# Reading a nanobody interface, one substitution at a time

The target is NEW3 domain-containing protein from Alcanivorax.

Target sequence: MAKSGSEVRKLFVTLSQTGTPLPGNEAPVSEGLSLAVRFLVNDRPINPVSLTQGQDFTAQVTVTNTGSRLLEDVALTQILPSGWQLTSSRLDGSASNNEKVTYQDLRDDRVMHYFDLKPGSNNALTLSVDLNASFAGRFYLPAWTVEAMYDGRRQARSKGQWVEVKK

Starting nanobody sequence: EVQLVESGGGLVQAGGSLRLSCAASGSTSSTYSQRWYRQAPGKQRELVASITSGGRAKYVDSVKGRFTISRDNAENTLYLQMNSLKPEDTAVYYCWDLRKGPLLKSYWGQGTQVTVSS

Predicted structure:
Amino acid sequence: MAKSGSEVRKLFVTLSQTGTPLPGNEAPVSEGLSLAVRFLVNDRPINPVSLTQGQDFTAQVTVTNTGSRLLEDVALTQILPSGWQLTSSRLDGSASNNEKVTYQDLRDDRVMHYFDLKPGSNNALTLSVDLNASFAGRFYLPAWTVEAMYDGRRQARSKGQWVEVKK
Amino acid sequence: EVQLVESGGGLVQAGGSLRLSCAASGSTSSTYSQRWYRQAPGKQRELVASITSGGRAKYVDSVKGRFTISRDNAENTLYLQMNSLKPEDTAVYYCWDLRKGPLLKSYWGQGTQVTVSS
């Protein structure tokens, strides 16, 4: 059996599981919200499939309300692979009168942001989290999700992928 | 505004031990994550260890089993216990603290010298 995960070994094999979704279970979704994810080094897009240990980079997320009504308490959830660590966060090119991030909920493996979001691309919210590829290994980056807390039909999520931090 | 002050560095023979401390002051915001970094002469600064507010510790391979990161929440102090020191551990050690707020913000200490003689 082929290896799976970052630290598997020897034979035909045990799959180690955590509280995160299994690879491939996270199809992209866009219903009333859209979510765009880019990873940047020195403001240039990169693919995080392979990073050198110690590399600083940014995950830039843009959330757009593609419906027609204000959405209150939109939640963005970013689960981080265990080889990456946060260094900071910031708003990029903020929408003028939109409410900015009103609350962060920070846990060991994830960052959650809450905000209100007016309809239209002129009101899209761009949030950047600055990251470091801190620990070598191969990790699953799960889909990041955004959903409206008061309107359960409004959601979007990215596609998950395997990533590696090389020594 | 958070200020971080490291102490506990010094000269030690290979195989010896040191305990670094990093005292934080100047803010009521809570910590999300703390780290020790080190920078040897002529090298880039590198991560050594990290600990989250929940107590989960991680280490780079070169120090696993020899170094222990910990924190004392009551004293607002981060520690690095360094055992079985090697000459390649010689560096300036920096503490780093990522604080919660409307957005996350990081702070650096000034550094403390650790020198390991063979």

No laboratory affinity measurement supports what follows: structures and outcomes alike are computed. Residues are numbered sequentially along each chain.

## CDR3 and CDR1 beside L86

Round 1. In the binder's CDR3, L104 packs on target residues L86, S88 and L106, while its backbone hydrogen-bonds to S89. What happens with L104Y, which brings in a larger, aromatic side chain with a hydroxyl?

Result: the design ranks far worse than the parent sequence, which stays as it was. The model no longer settles on a trustworthy placement, so no new contacts can be read. Tyrosine's extra bulk may be hard to fit in this sequence.

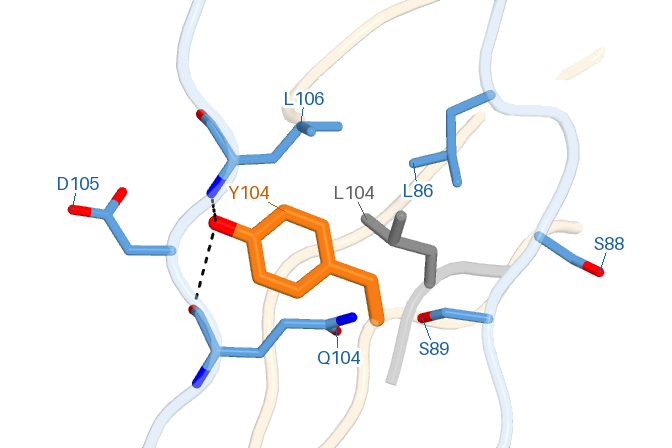
Close-up of L104Y, with the old side chain gray, the new one orange and target residues including L86, S88, S89 and L106 blue. In every panel, a dashed line is a polar contact in that particular model; only those that persist from model to model count as bonds in the text.

Round 2. In CDR1, Y32 packs on the target's L86, L106 and R107, and its side chain hydrogen-bonds to the backbone of R107. Can the small, polar asparagine of Y32N take over?

Result: predicted binding is reduced, and the parent sequence is kept. The complex has no reliable modelled arrangement. Asparagine can hydrogen-bond but has no aromatic ring, and the lost packing surface is a likely cause.

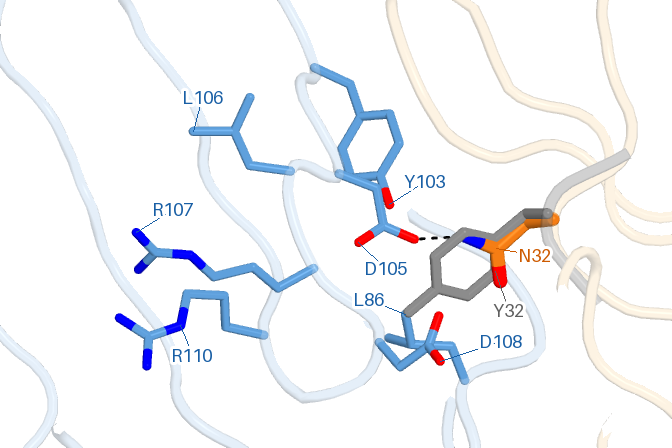
Close-up of Y32N, with target residues L86, L106 and R107 among those drawn.

## CDR2 at D108, and its neighbours

Round 3. T52, in CDR2, both hydrogen-bonds to and packs on the target's D108. T52S removes a methyl group and keeps the hydroxyl. Does the methyl matter?

Result: the design ranks better, and S52 joins the parent sequence. The hydrogen bond to D108 remains while the packing goes. The hydroxyl is probably the more useful part here, with the smaller side chain easier to accommodate.

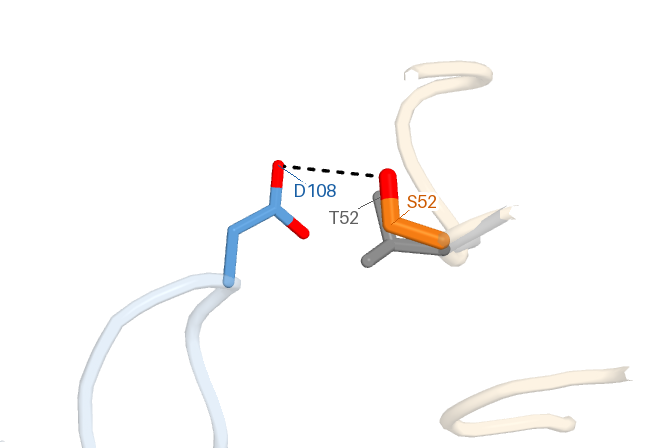
Close-up of T52S beside target residue D108.

Round 4. P102, in CDR3, makes only slight contact with the target's V101 and Q104. How much can depend on it when P102S swaps a rigid residue for a flexible, polar one?

Result: computed binding goes down sharply, so proline stays. The model finds no dependable pose. With so little contact to lose, proline's stiffening of the loop may be what counts.

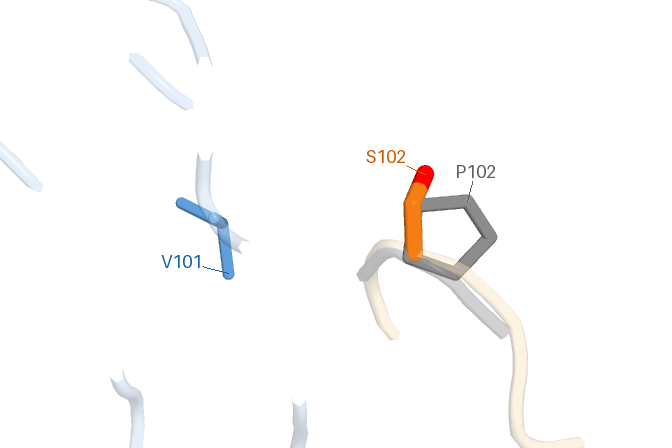
Close-up of P102S, with target residue V101 drawn.

Round 5. G54, in CDR2, has a faint contact with D108 of the target. What does G54D do by placing an acidic side chain there?

Result: it ranks far worse and is not carried forward. No confident complex emerges. Two negative charges close together would be expected to repel, which is a plausible reason.

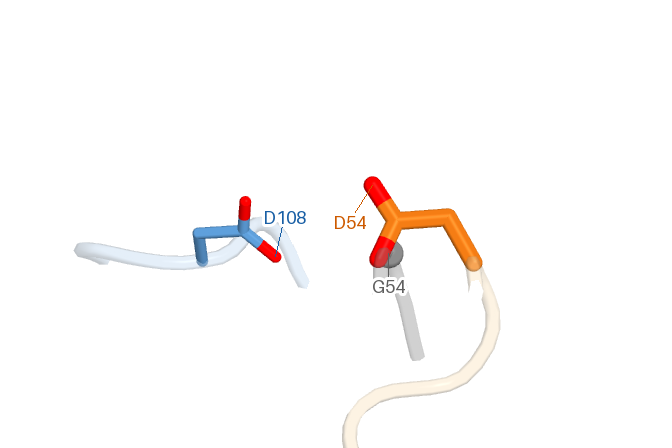
Close-up of G54D, with target residue D108 drawn.

Round 6. Three substitutions arrive together: K58R/P102S/L104Y. K58, in CDR2, hydrogen-bonds through its side chain to the backbone of the target's S82 and packs on F135. P102 has little contact, and L104 packs along L86, S88, S89, Q104 and L106. How does the set fare?

Result: predicted binding is much reduced, and the parent sequence is unchanged. Again the model cannot place the partners securely. P102S and L104Y each did badly alone, but this round cannot divide the blame or judge K58R.

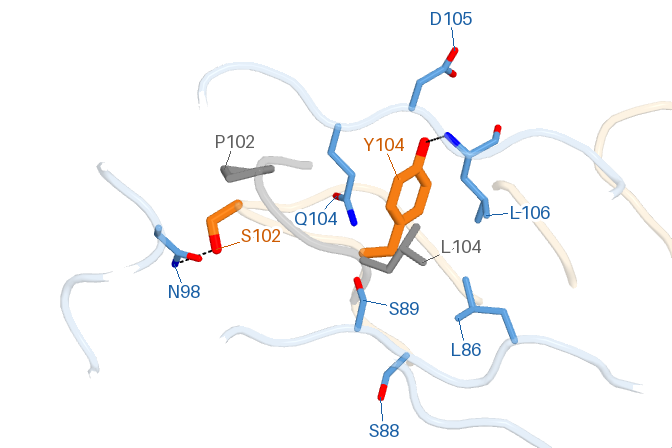
Close-up of L104Y and P102S, with target residues L86, S88, S89, N98 and Q104 among those drawn.

## From L106 to F135

Round 7. K100, in CDR3, packs on the target's L106. K100R keeps the positive charge on a bulkier head group. Is that a neutral exchange?

Result: the design ranks far worse, and lysine remains. The modelled pose is not dependable. Charge is conserved, so charge alone cannot explain the drop, and the contacts offer no clear reason.

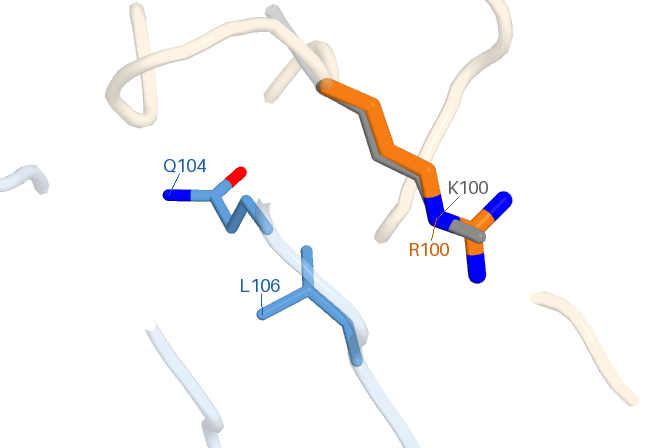
Close-up of K100R, with target residues Q104 and L106 drawn.

Round 8. The next set is K58R/Y59M/W96N. K58 holds the backbone of S82 and packs on F135; Y59, also in CDR2, just reaches F135; W96, in CDR3, packs on the target's T87. What does the combination do?

Result: computed binding goes up, and all three substitutions enter the parent sequence. R58 repeats the contacts of K58, M59 still only grazes F135, and N96 has no steady contact. R35 loses its hydrogen bond to Q85, and L98 its packing on L86. Contacts have been lost overall, so they do not explain the gain, and no single substitution can claim it.

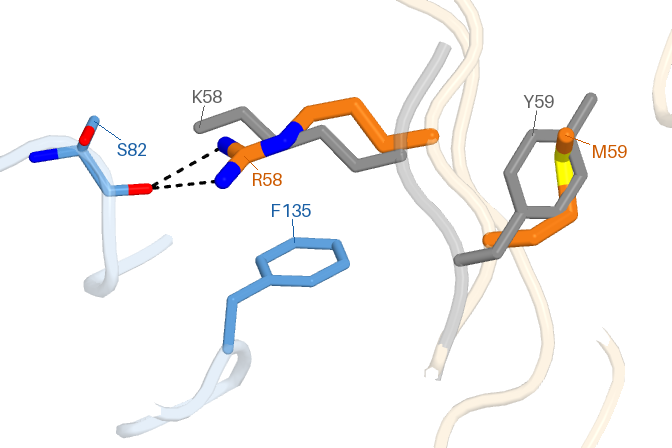
Close-up of K58R and Y59M, with target residues S82 and F135 drawn.

Round 9. K100R returns, now in a parent sequence with S52, R58, M59 and N96. Here K100 only brushes the target's L106. Does the new setting matter?

Result: predicted binding is essentially unchanged, so lysine is retained. R100 now hydrogen-bonds through its side chain to the backbone of L106. That extra bond brings no visible benefit, and the effect of this substitution evidently depends on the rest of the sequence.

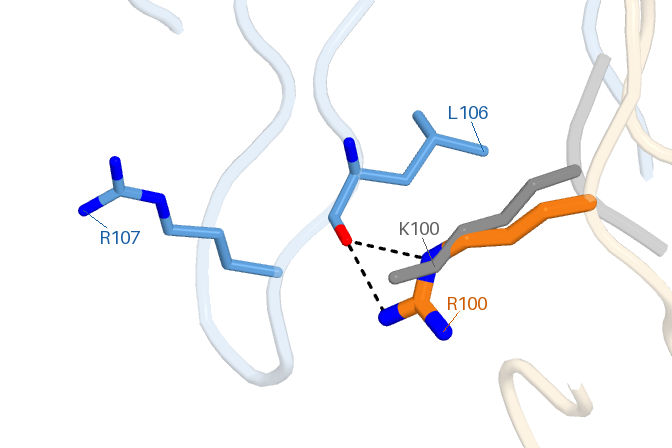
Close-up of K100R, with target residues L106 and R107 drawn.

Round 10. S52M/R58N/L104V alters three contact points. S52 hydrogen-bonds to D108; R58 holds the backbone of S82 and packs on F135; L104 packs on L86, S88 and L106 and pairs with S89 backbone to backbone. What survives?

Result: the design ranks far worse, and none of the three is kept. M52 packs on D108 without the hydrogen bond, N58 keeps F135 but loses S82, and V104 keeps its packing but loses the backbone pairing. Y32 also lets go of R107. Lost polar contacts probably contribute, though their shares cannot be separated.

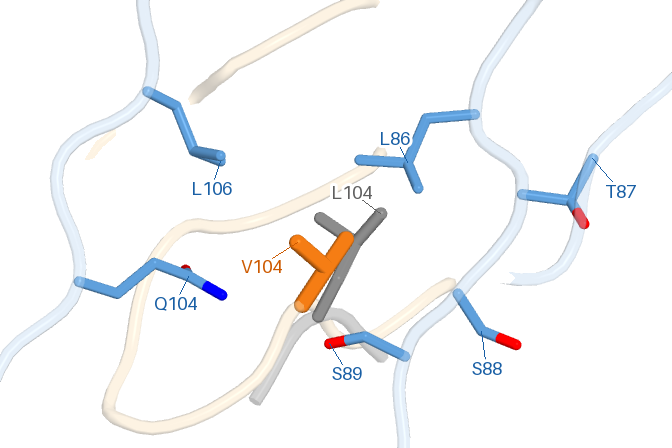
Close-up of L104V, with target residues L86, S88, S89 and L106 among those drawn.

## The strand from Q85 to S89

Round 11. R35, in CDR1, packs on the target's Q85, and its side chain hydrogen-bonds to the backbone of L86. Could R35Y serve instead?

Result: computed binding goes down by a wide margin, and arginine stays. The model gives no convincing pose. Tyrosine is uncharged and differently shaped, so it may not replace arginine's hold on this strand.

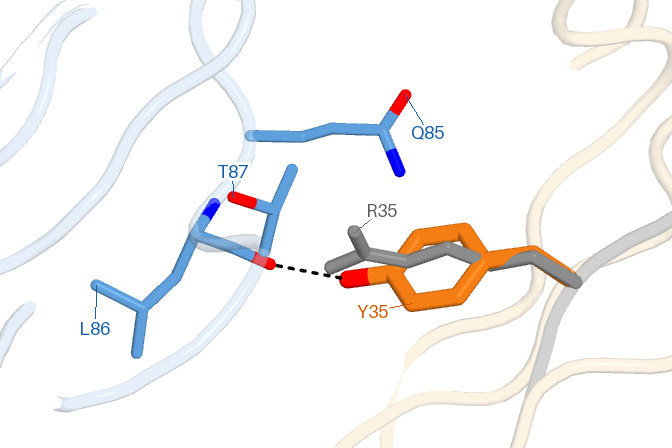
Close-up of R35Y, with target residues Q85, L86 and T87 drawn.

Round 12. L104I exchanges L104 for an isomer, equally greasy but branched nearer the backbone. L104 packs on L86, S88 and L106 and pairs with the backbone of S89. Is shape alone enough to matter?

Result: it ranks worse, and leucine is kept. I104 holds every one of those contacts and adds packing on S89 and Q104, so the contacts do not account for the decline. A subtle misfit in shape is possible.

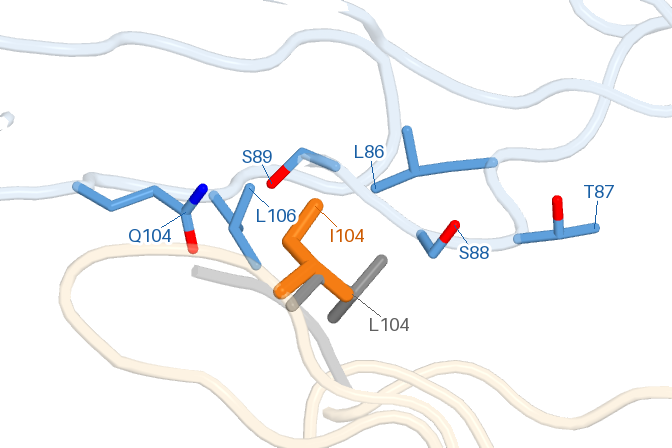
Close-up of L104I, with target residues L86, S88, S89, Q104 and L106 among those drawn.

Round 13. R58 packs on F135 and hydrogen-bonds to the backbone of S82. R58F offers the target's phenylalanine another aromatic ring. Which matters more, the ring or the polar reach?

Result: predicted binding is much reduced, so arginine stays. No reliable placement is found. Phenylalanine's side chain cannot form the hydrogen bond to S82, a probable part of the cost.

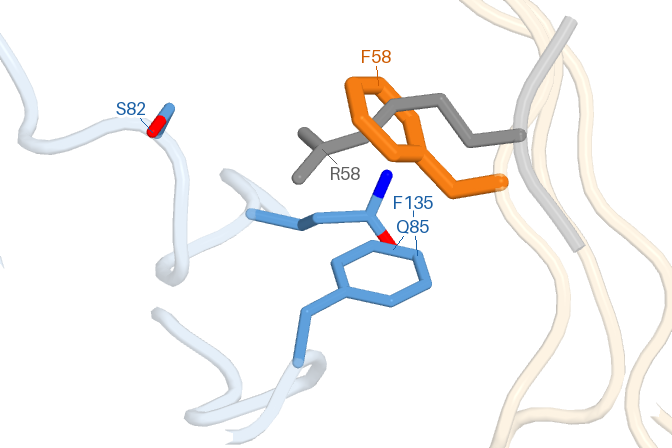
Close-up of R58F, with target residues S82, Q85 and F135 drawn.

Round 14. Y32F removes just the hydroxyl from Y32, which packs on L86 and L106 and hydrogen-bonds to the backbone of R107. How much does that one group carry?

Result: the design ranks far worse, and tyrosine remains. F32 still packs on L86, L106 and R107, but the hydrogen bond is gone. Its loss is the likeliest reason.

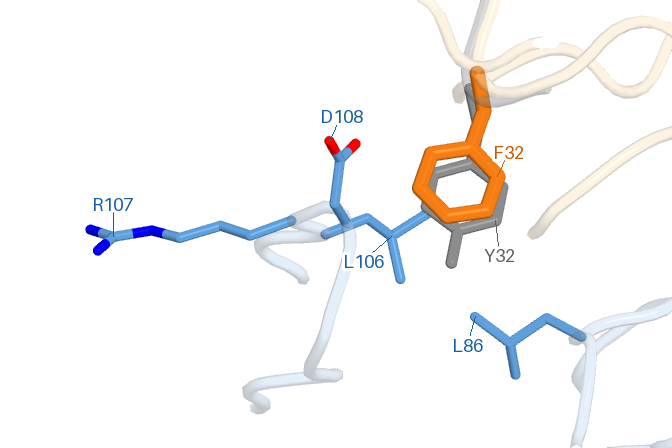
Close-up of Y32F, with target residues L86, L106 and R107 among those drawn.

## CDR3 from end to end, with CDR2

Round 15. S106, late in CDR3, lightly touches the target's T87. Is there room for the large ring of S106Y?

Result: computed binding goes down steeply, and serine is kept. The modelled complex is not trustworthy. Crowding against the strand is a reasonable suspicion.

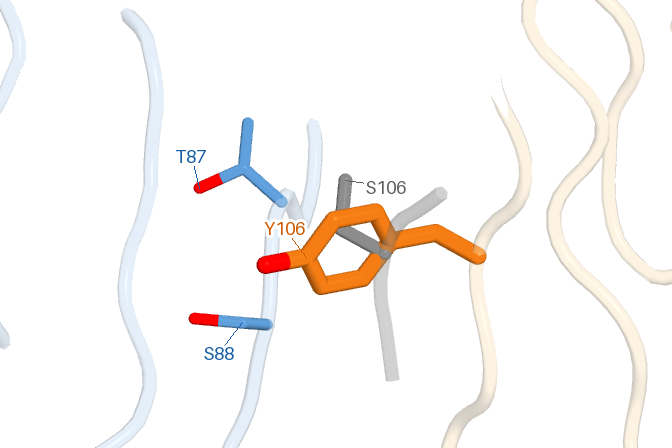
Close-up of S106Y, with target residues T87 and S88 drawn.

Round 16. R58K/M59Y/P102R restores two starting residues in CDR2 and puts a long, charged side chain in CDR3. R58 holds S82 and F135, M59 grazes F135, and P102 grazes Q104. What is the net effect?

Result: it ranks far worse, and the parent sequence stands. K58 keeps F135 but loses S82, while Y59 adds nothing. R102 gains hydrogen bonds to the backbones of N98 and V101, and the backbone of L104 gains one to Q104. New bonds do not rescue the design; losing proline's rigidity may weigh more, but the changes are not separated.

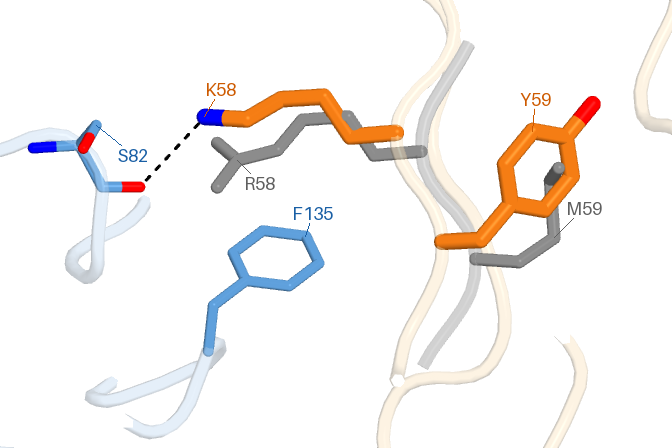
Close-up of R58K and M59Y, with target residues S82 and F135 drawn.

Round 17. L104Y comes back, now alongside S52, R58, M59 and N96. L104 packs on L86, S88 and L106 and pairs with the backbone of S89. What does tyrosine do in this setting?

Result: the design ranks far better, and Y104 enters the parent sequence. Y104 keeps the S89 pairing, packs on L86, S88, S89, V111 and H113, and hydrogen-bonds through its side chain to the backbone of M112. Y32 moves its hydrogen bond from R107 to R110, S52 now also packs on D108, and R35 loses its packing on Q85. A ring and a hydroxyl together probably suit this mixed surface; which earlier substitution made room for them is untested.

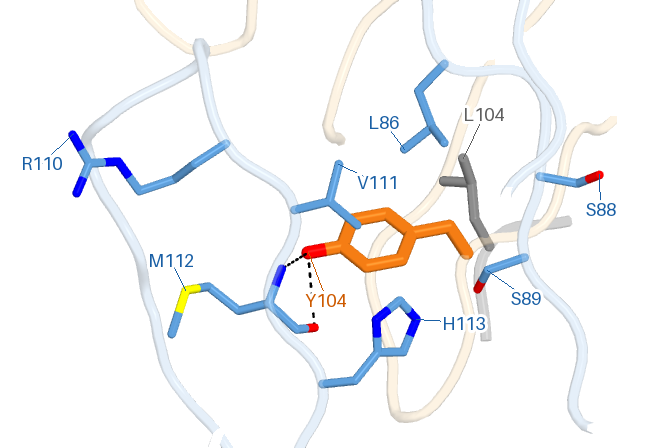
Close-up of L104Y, with target residues L86, S88, S89, V111, M112 and H113 among those drawn.

## The overall best

The last parent sequence is the overall best and ranks far better than the start. It carries T52S/K58R/Y59M/W96N/L104Y.

Final nanobody sequence: EVQLVESGGGLVQAGGSLRLSCAASGSTSSTYSQRWYRQAPGKQRELVASISSGGRARMVDSVKGRFTISRDNAENTLYLQMNSLKPEDTAVYYCNDLRKGPLYKSYWGQGTQVTVSS

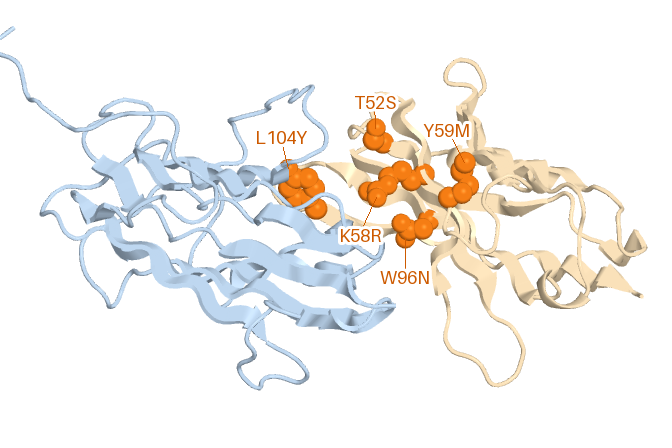
The whole final complex, target pale blue and binder pale orange, with the side chains that differ from the start as orange spheres.

## What this target wants from a binder

The predictions favor a CDR3 that lies along the target's L86 to S89 strand, with position 104 at its center. Tyrosine is best there, but only in the later sequence; in the starting one it did badly. Leucine is the safer choice when the surroundings differ, and isoleucine is weaker.

Position 32 wants tyrosine complete, ring and hydroxyl both. Position 35 favors arginine over tyrosine. At position 52, a small hydroxyl side chain facing D108 does well, serine better than threonine. An added acid at position 54, near that same aspartate, is best avoided.

Position 58 favors a long, basic side chain that reaches S82 and rests on F135. Phenylalanine fails there; arginine's edge over lysine was seen only in combinations.

Keep proline at 102 and a small residue at 106, even where their contacts look minor. Methionine at 59 and asparagine at 96 belong to a successful set, but neither was tested alone. Position 100 accepts lysine, while arginine's effect varies with context.

Above all, contact counting is a poor guide here: some losses accompany better predictions, and some gains accompany worse ones.